Redesigning a Minibinder for an Mrr-Domain Protein, One Replacement at a Time

The target is the Restriction endonuclease type IV Mrr domain-containing protein from Sulfurovum sp. AS07-7. The site mixes two kinds of chemistry. Nonpolar side chains such as V5, A9, V14 and L40 reward greasy partners, yet they sit among the lysines K2, K10, K11 and K16, with an acidic residue, E6, close by. Exposed backbone at G12, F15 and K16 adds a demand for hydrogen bonds. A binder has to satisfy all of this with one surface.

Every structure and every outcome described here was computed; none was measured in a laboratory.

Target sequence: MKELVELLAKKGIVFKSLKSIDASKLKSRKKIDIYIGVDLKNSYCALFQIYKKSRFIKKDANEVVELVQRLETFNESKIKFRYIIIKSPICSKAKLFLEENDFKVVEKIDAVS

The binder is a 75-residue helical protein, and its second and third helices face the target.

Starting binder sequence: NDEELEEFKRIFRKLVKIAEKIIKEKGLEEFQDILDKVKFLLEGIKETNYPEAEIYKAQLRGLFINLANKIKEAQ

In the starting model, K37, F40 and L41 on helix 2 met the target around G12, V14, K16 and L40. Helix 3 supplied the rest, including I55 against M1, K2 and V5, Y56 at K16, Q59 at V5, V14 and F15, and L63 against G12 and V14. Each mutant below was compared with the incumbent, the best design so far.

The first mutant was I65M, near the end of the binder's helix 3. The predicted verdict was an equivalent binder, so the incumbent stayed. I65 had rested on the target's K10, and M65 did the same. Both side chains are nonpolar and similar in size, which probably explains the tie.

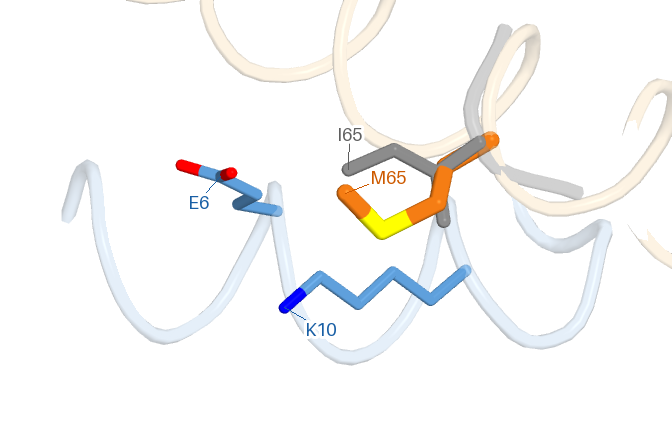
Close-up of I65M with target residues E6 and K10; the old side chain is gray, the new one orange and the target's residues blue. Dashes in these pictures mark polar contacts in a single prediction; some don't hold up in repeat predictions, and the text doesn't count them.

Next came a change in the middle of helix 3, A58I. The predicted outcome was an improvement, and A58I became the new incumbent. A58 had touched only the target's K2, whereas I58 reached K2, V5 and E6. The larger nonpolar side chain likely covered more of the surface. That seems to have outweighed the loss of E54's contact with K2, I55's with M1, and the salt bridge between the binder's R61 and the target's E6.

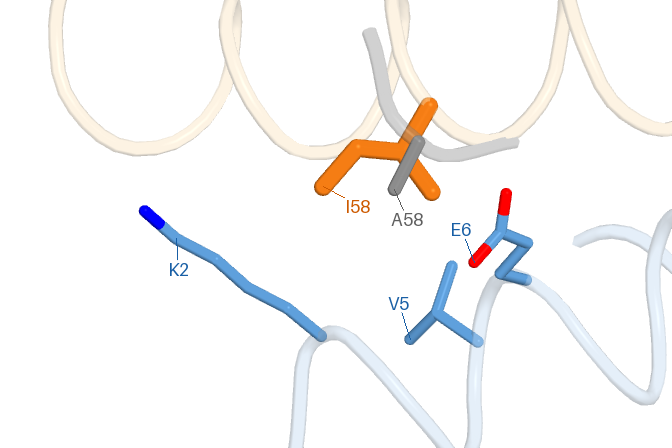
Close-up of A58I with target residues K2, V5 and E6.

The F40Y mutant altered helix 2, where F40 lay against the target's K16 and L40. It was predicted to engage the target about as strongly as the incumbent did, and it was not carried forward. Y40 kept both contacts. Tyrosine retains the aromatic ring and adds a hydroxyl, which apparently neither helped nor hurt.

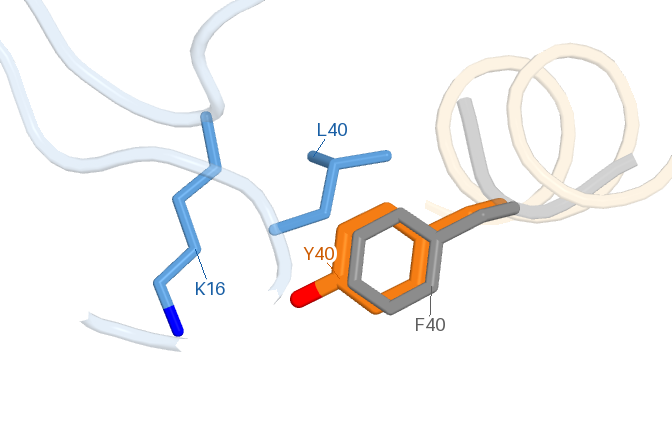
Close-up of F40Y with target residues K16 and L40.

In the I65V mutant, helix 3 was revisited at a position that now only grazed the target's K10. The predicted interaction was preserved, with no real gain, and the incumbent remained. V65 made a somewhat firmer contact with K10, but one nonpolar side chain had simply replaced another at the rim of the interface.

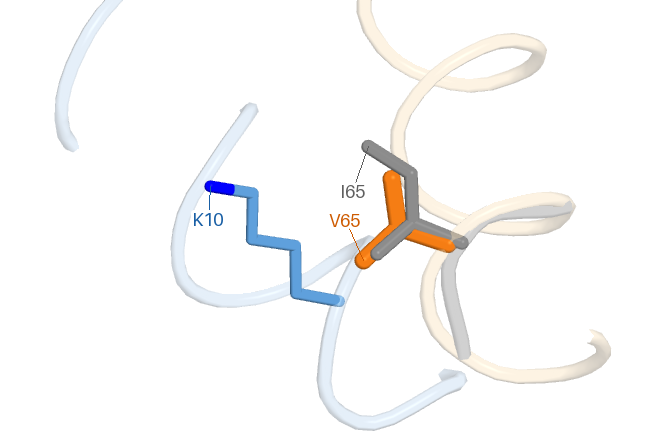
Close-up of I65V with target residue K10.

L63F placed an aromatic ring where L63 had been sitting against the target's G12 and V14. With it, the design became a much weaker binder by prediction, and it was dropped. F63 still touched G12 and V14, and R61 regained its salt bridge with E6. However, K37 lost its hydrogen bond to the backbone of G12 and its contact with V14, and Y56 came away from K16. The bulkier ring may have disturbed its neighbors.

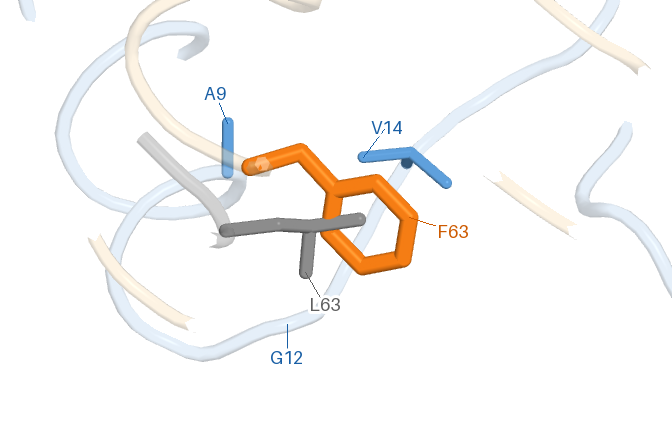
Close-up of L63F with target residues A9, G12 and V14.

Y56D removed a tyrosine that lay on the target's K16 and hydrogen-bonded to its backbone. The predicted affinity roughly equaled the incumbent's, so nothing was carried forward. This is puzzling, because D56 had no steady contact, K37 let go of G12 and V14, and Q59 let go of A9. The one gain, I55 against K2, hardly seems enough, and the contacts do not explain the tie.

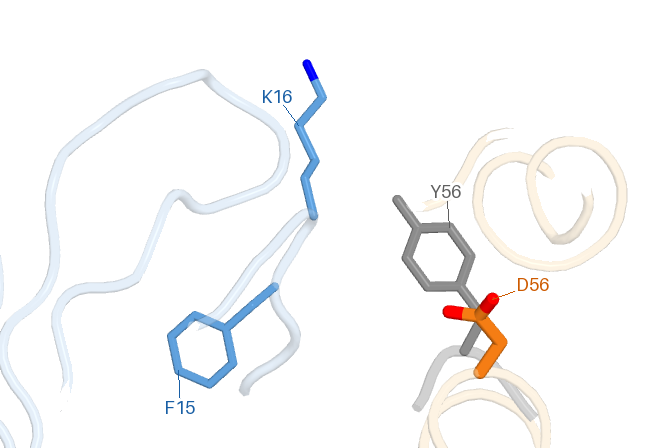
Close-up of Y56D with target residues F15 and K16.

Q59R changed a residue at the heart of helix 3. Q59 had touched the target's V5, A9 and V14 while hydrogen-bonding to the backbone of F15. The predicted verdict was a severely impaired binder, and the incumbent stood. The model could not place the mutant with confidence, so its contacts cannot be read. A plausible reason is that a positive charge fits poorly among nonpolar side chains.

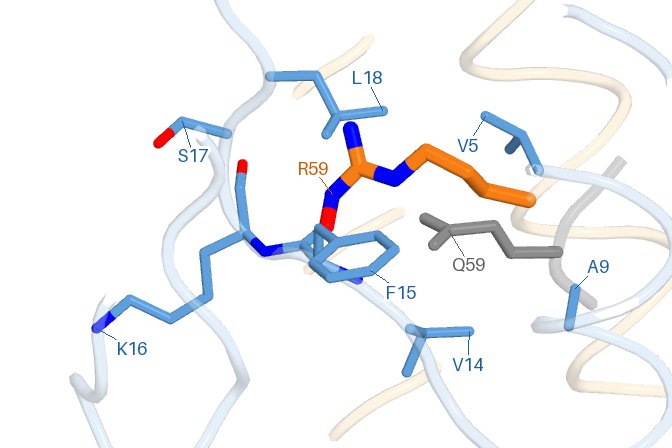
Close-up of Q59R with target residues V5, A9, V14, F15, K16, S17 and L18.

G62E put an acidic side chain on helix 3 where glycine had only brushed the target's A9 and K10. The predicted outcome was a plain decline, and the replacement was discarded. E62 did reach A9 and K10, but it also came close to the target's E6, and two negative charges repel. That clash probably counted for more than the extra contact, including those regained by E54 at K2 and I55 at M1. K37 also lost V14, and N66 lost K10.

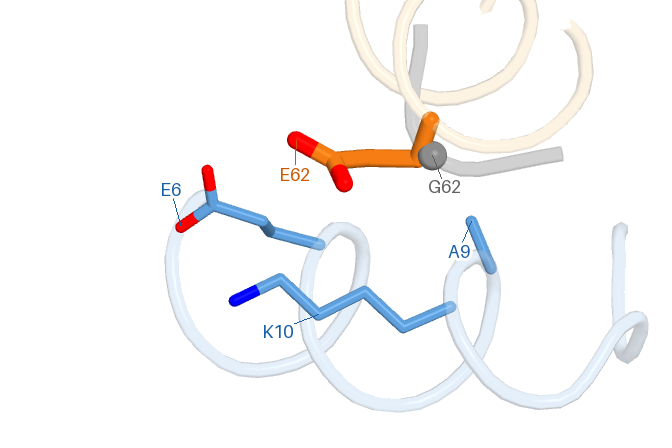
Close-up of G62E with target residues E6, A9 and K10.

The L63Q mutant returned to the leucine facing G12 and V14, this time with a polar side chain of similar length. It was predicted to engage the target far less strongly than the incumbent, which was kept. Q63 touched the same two residues, so contact alone was not the issue. Burying a polar group against V14 is the likelier cost. Nearby, K37 lost V14, I55 lost V5, and N66 lost its hydrogen bond to the backbone of K10, while Q59 gained contact with F15.

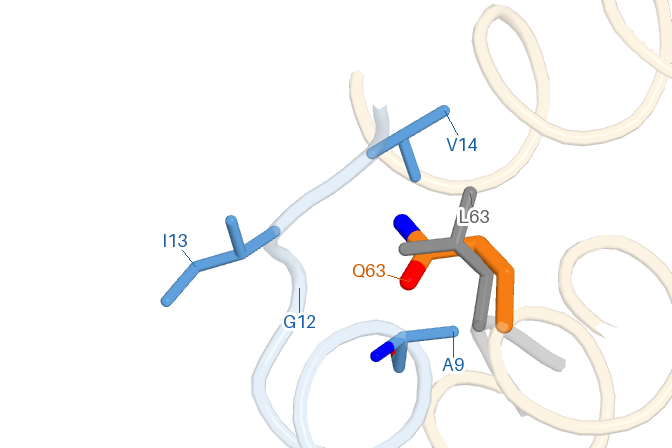
Close-up of L63Q with target residues A9, G12, I13 and V14.

In the Q59K mutant, lysine took the place of the same central glutamine. The predicted interaction was greatly weakened, and the incumbent held. Again the model offered no trustworthy placement, so the details stay hidden. As with arginine, a charged side chain probably suits the nonpolar trio of V5, A9 and V14 less well than neutral glutamine.

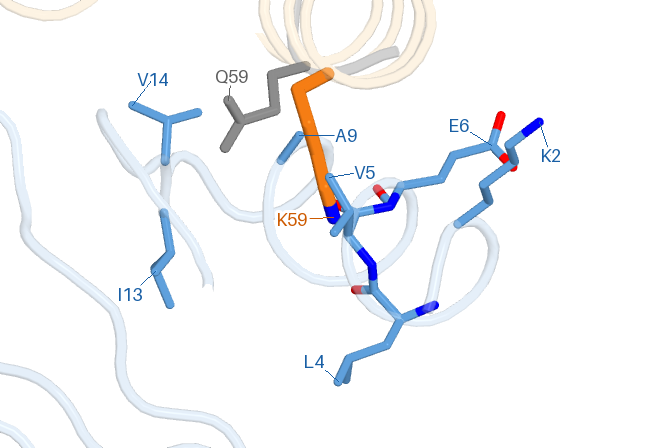
Close-up of Q59K, with the mutant laid onto the earlier design's pose, and target residues K2, L4, V5, E6, A9, I13 and V14.

L41D introduced a negative charge on helix 2, where L41 had rested on the target's V14. The design became a far weaker binder in the model and was rejected. The whole binder shifted: D41 now met the target's L40, K37 lost G12 and V14, and F40 lost K16. N49 picked up new contacts with K16, S17 and L18, without rescuing the prediction. An acid is a poor match for a nonpolar valine.

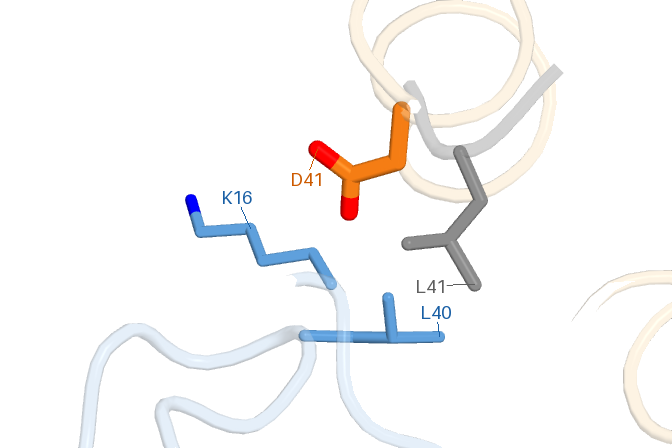
Close-up of L41D, with the old binder laid onto the new pose, and target residues K16 and L40.

L63A trimmed the helix 3 leucine down to a single methyl group. The predicted affinity about equaled the incumbent's, which stayed in place. A63 only grazed A9, K10 and V14, and both I55 and I58 lost contact with V5. A small nonpolar residue was apparently tolerable here, although those lost contacts would have suggested some penalty.

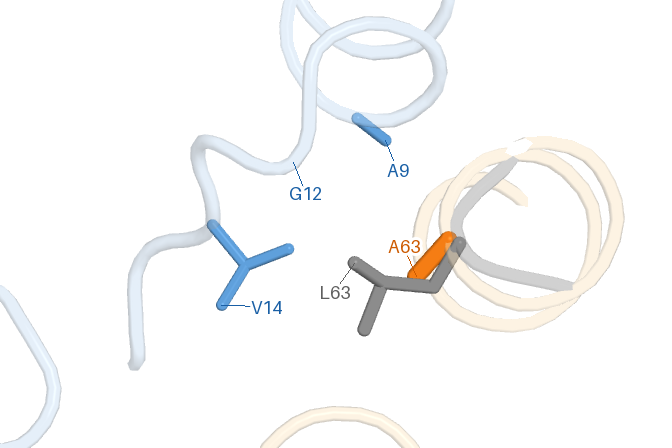
Close-up of L63A with target residues A9, G12 and V14.

E52M changed the start of helix 3, where E52 had no steady contact with the target. The predicted verdict was an improved binder, and E52M joined A58I in the new incumbent. M52 rested on the target's S17, adding a contact where there had been none. A long nonpolar side chain in place of a charged one probably made that possible.

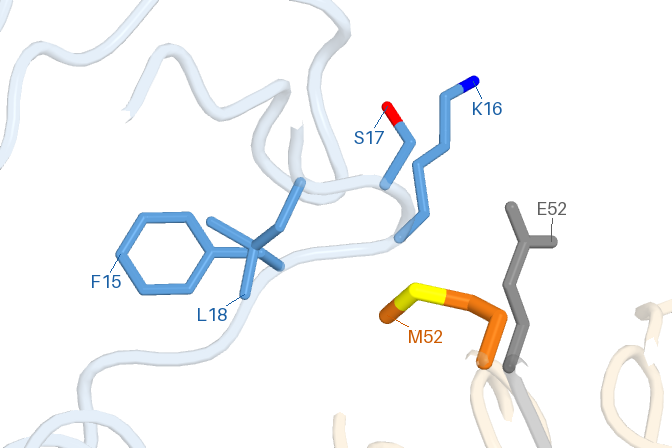
Close-up of E52M with target residues F15, K16, S17 and L18.

Y56D was then tested again, now alongside M52. This time the predicted outcome was a decline, and Y56 was retained. D56 merely skimmed F15, giving up the contact with K16 and the hydrogen bond to its backbone. K37 lost V14, F40 lost K16, and Q59 lost A9. Losing the large aromatic side chain is a reasonable explanation, though the earlier tie leaves some doubt.

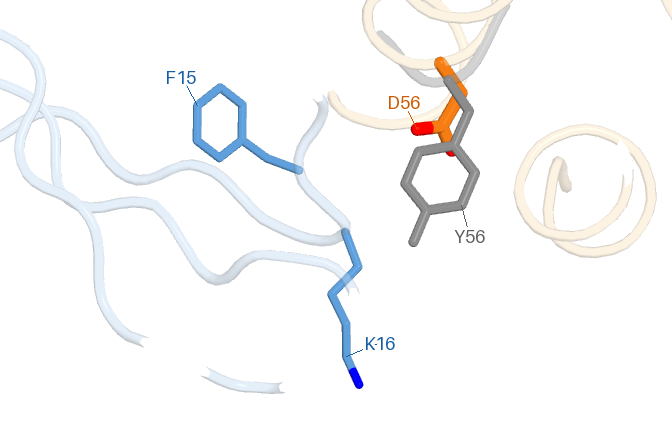
Close-up of Y56D in the later design, with target residues F15 and K16.

F40Y was also repeated in the newer design. The mutant was predicted to engage the target about as strongly as the incumbent, which was left unchanged. Y40 once more kept F40's contacts with K16 and L40, consistent with the ring mattering more than the hydroxyl.

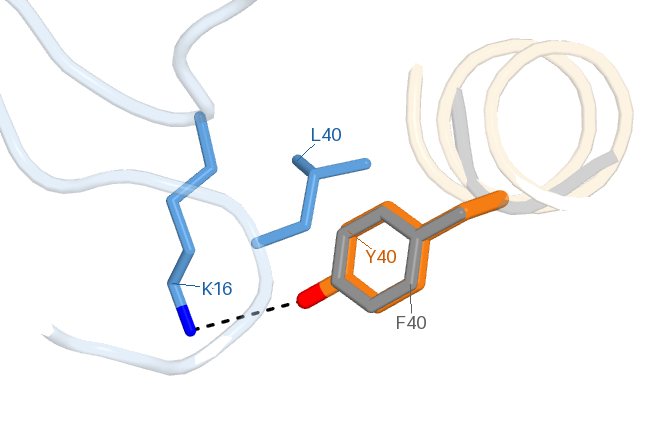
Close-up of F40Y in the later design, with target residues K16 and L40.

Y56L kept a nonpolar side chain at position 56 but removed the ring and its hydroxyl. The predicted interaction was weakened, and the incumbent stayed. L56 found no steady contact, so both the packing on K16 and the hydrogen bond to its backbone were gone, and M52 also lost S17. Leucine cannot make a side-chain hydrogen bond, which may be part of the cost.

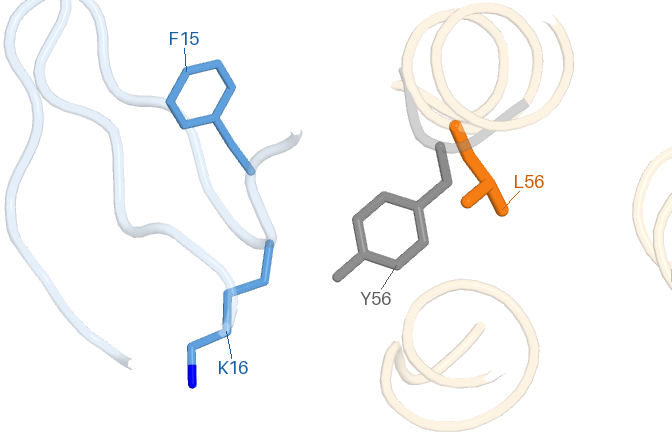
Close-up of Y56L with target residues F15 and K16.

The best design overall was therefore the start plus E52M/A58I, predicted to bind better than the original.

Final binder sequence: NDEELEEFKRIFRKLVKIAEKIIKEKGLEEFQDILDKVKFLLEGIKETNYPMAEIYKIQLRGLFINLANKIKEAQ

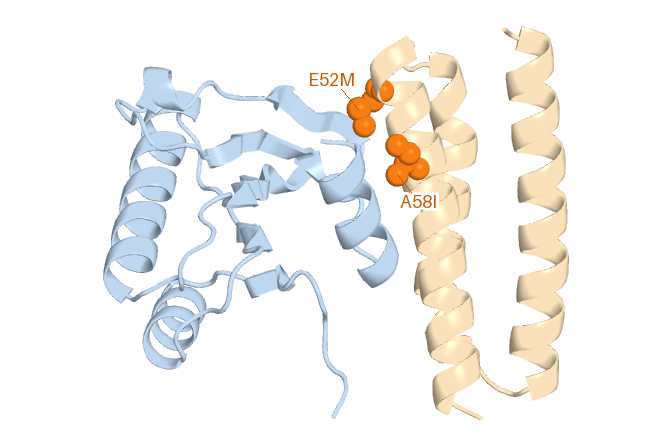
The whole final complex, with the target in pale blue, the binder in pale orange, and the side chains that differ from the start as orange spheres.

For this target, the predictions favor a mostly nonpolar helix 3 with a few well-placed polar groups. Position 58 wants a branched nonpolar side chain that can cover K2, V5 and E6, and position 52 gains from a long nonpolar one that reaches S17. Position 59 should stay a neutral glutamine, bonding to the backbone of F15; both positive replacements fared very badly. Position 63 accepts leucine or alanine, but not a bulky ring or a polar amide. Position 56 is best left as tyrosine for K16, with some doubt, since aspartate once tied. On helix 2, position 41 needs a nonpolar residue facing V14, and position 40 an aromatic one, with phenylalanine and tyrosine interchangeable. K37, never varied, appears useful for its hydrogen bond to the backbone of G12. Position 65 is forgiving among nonpolar residues. Above all, avoid acidic groups near E6 or V14, and positive charge against the patch of V5, A9 and V14.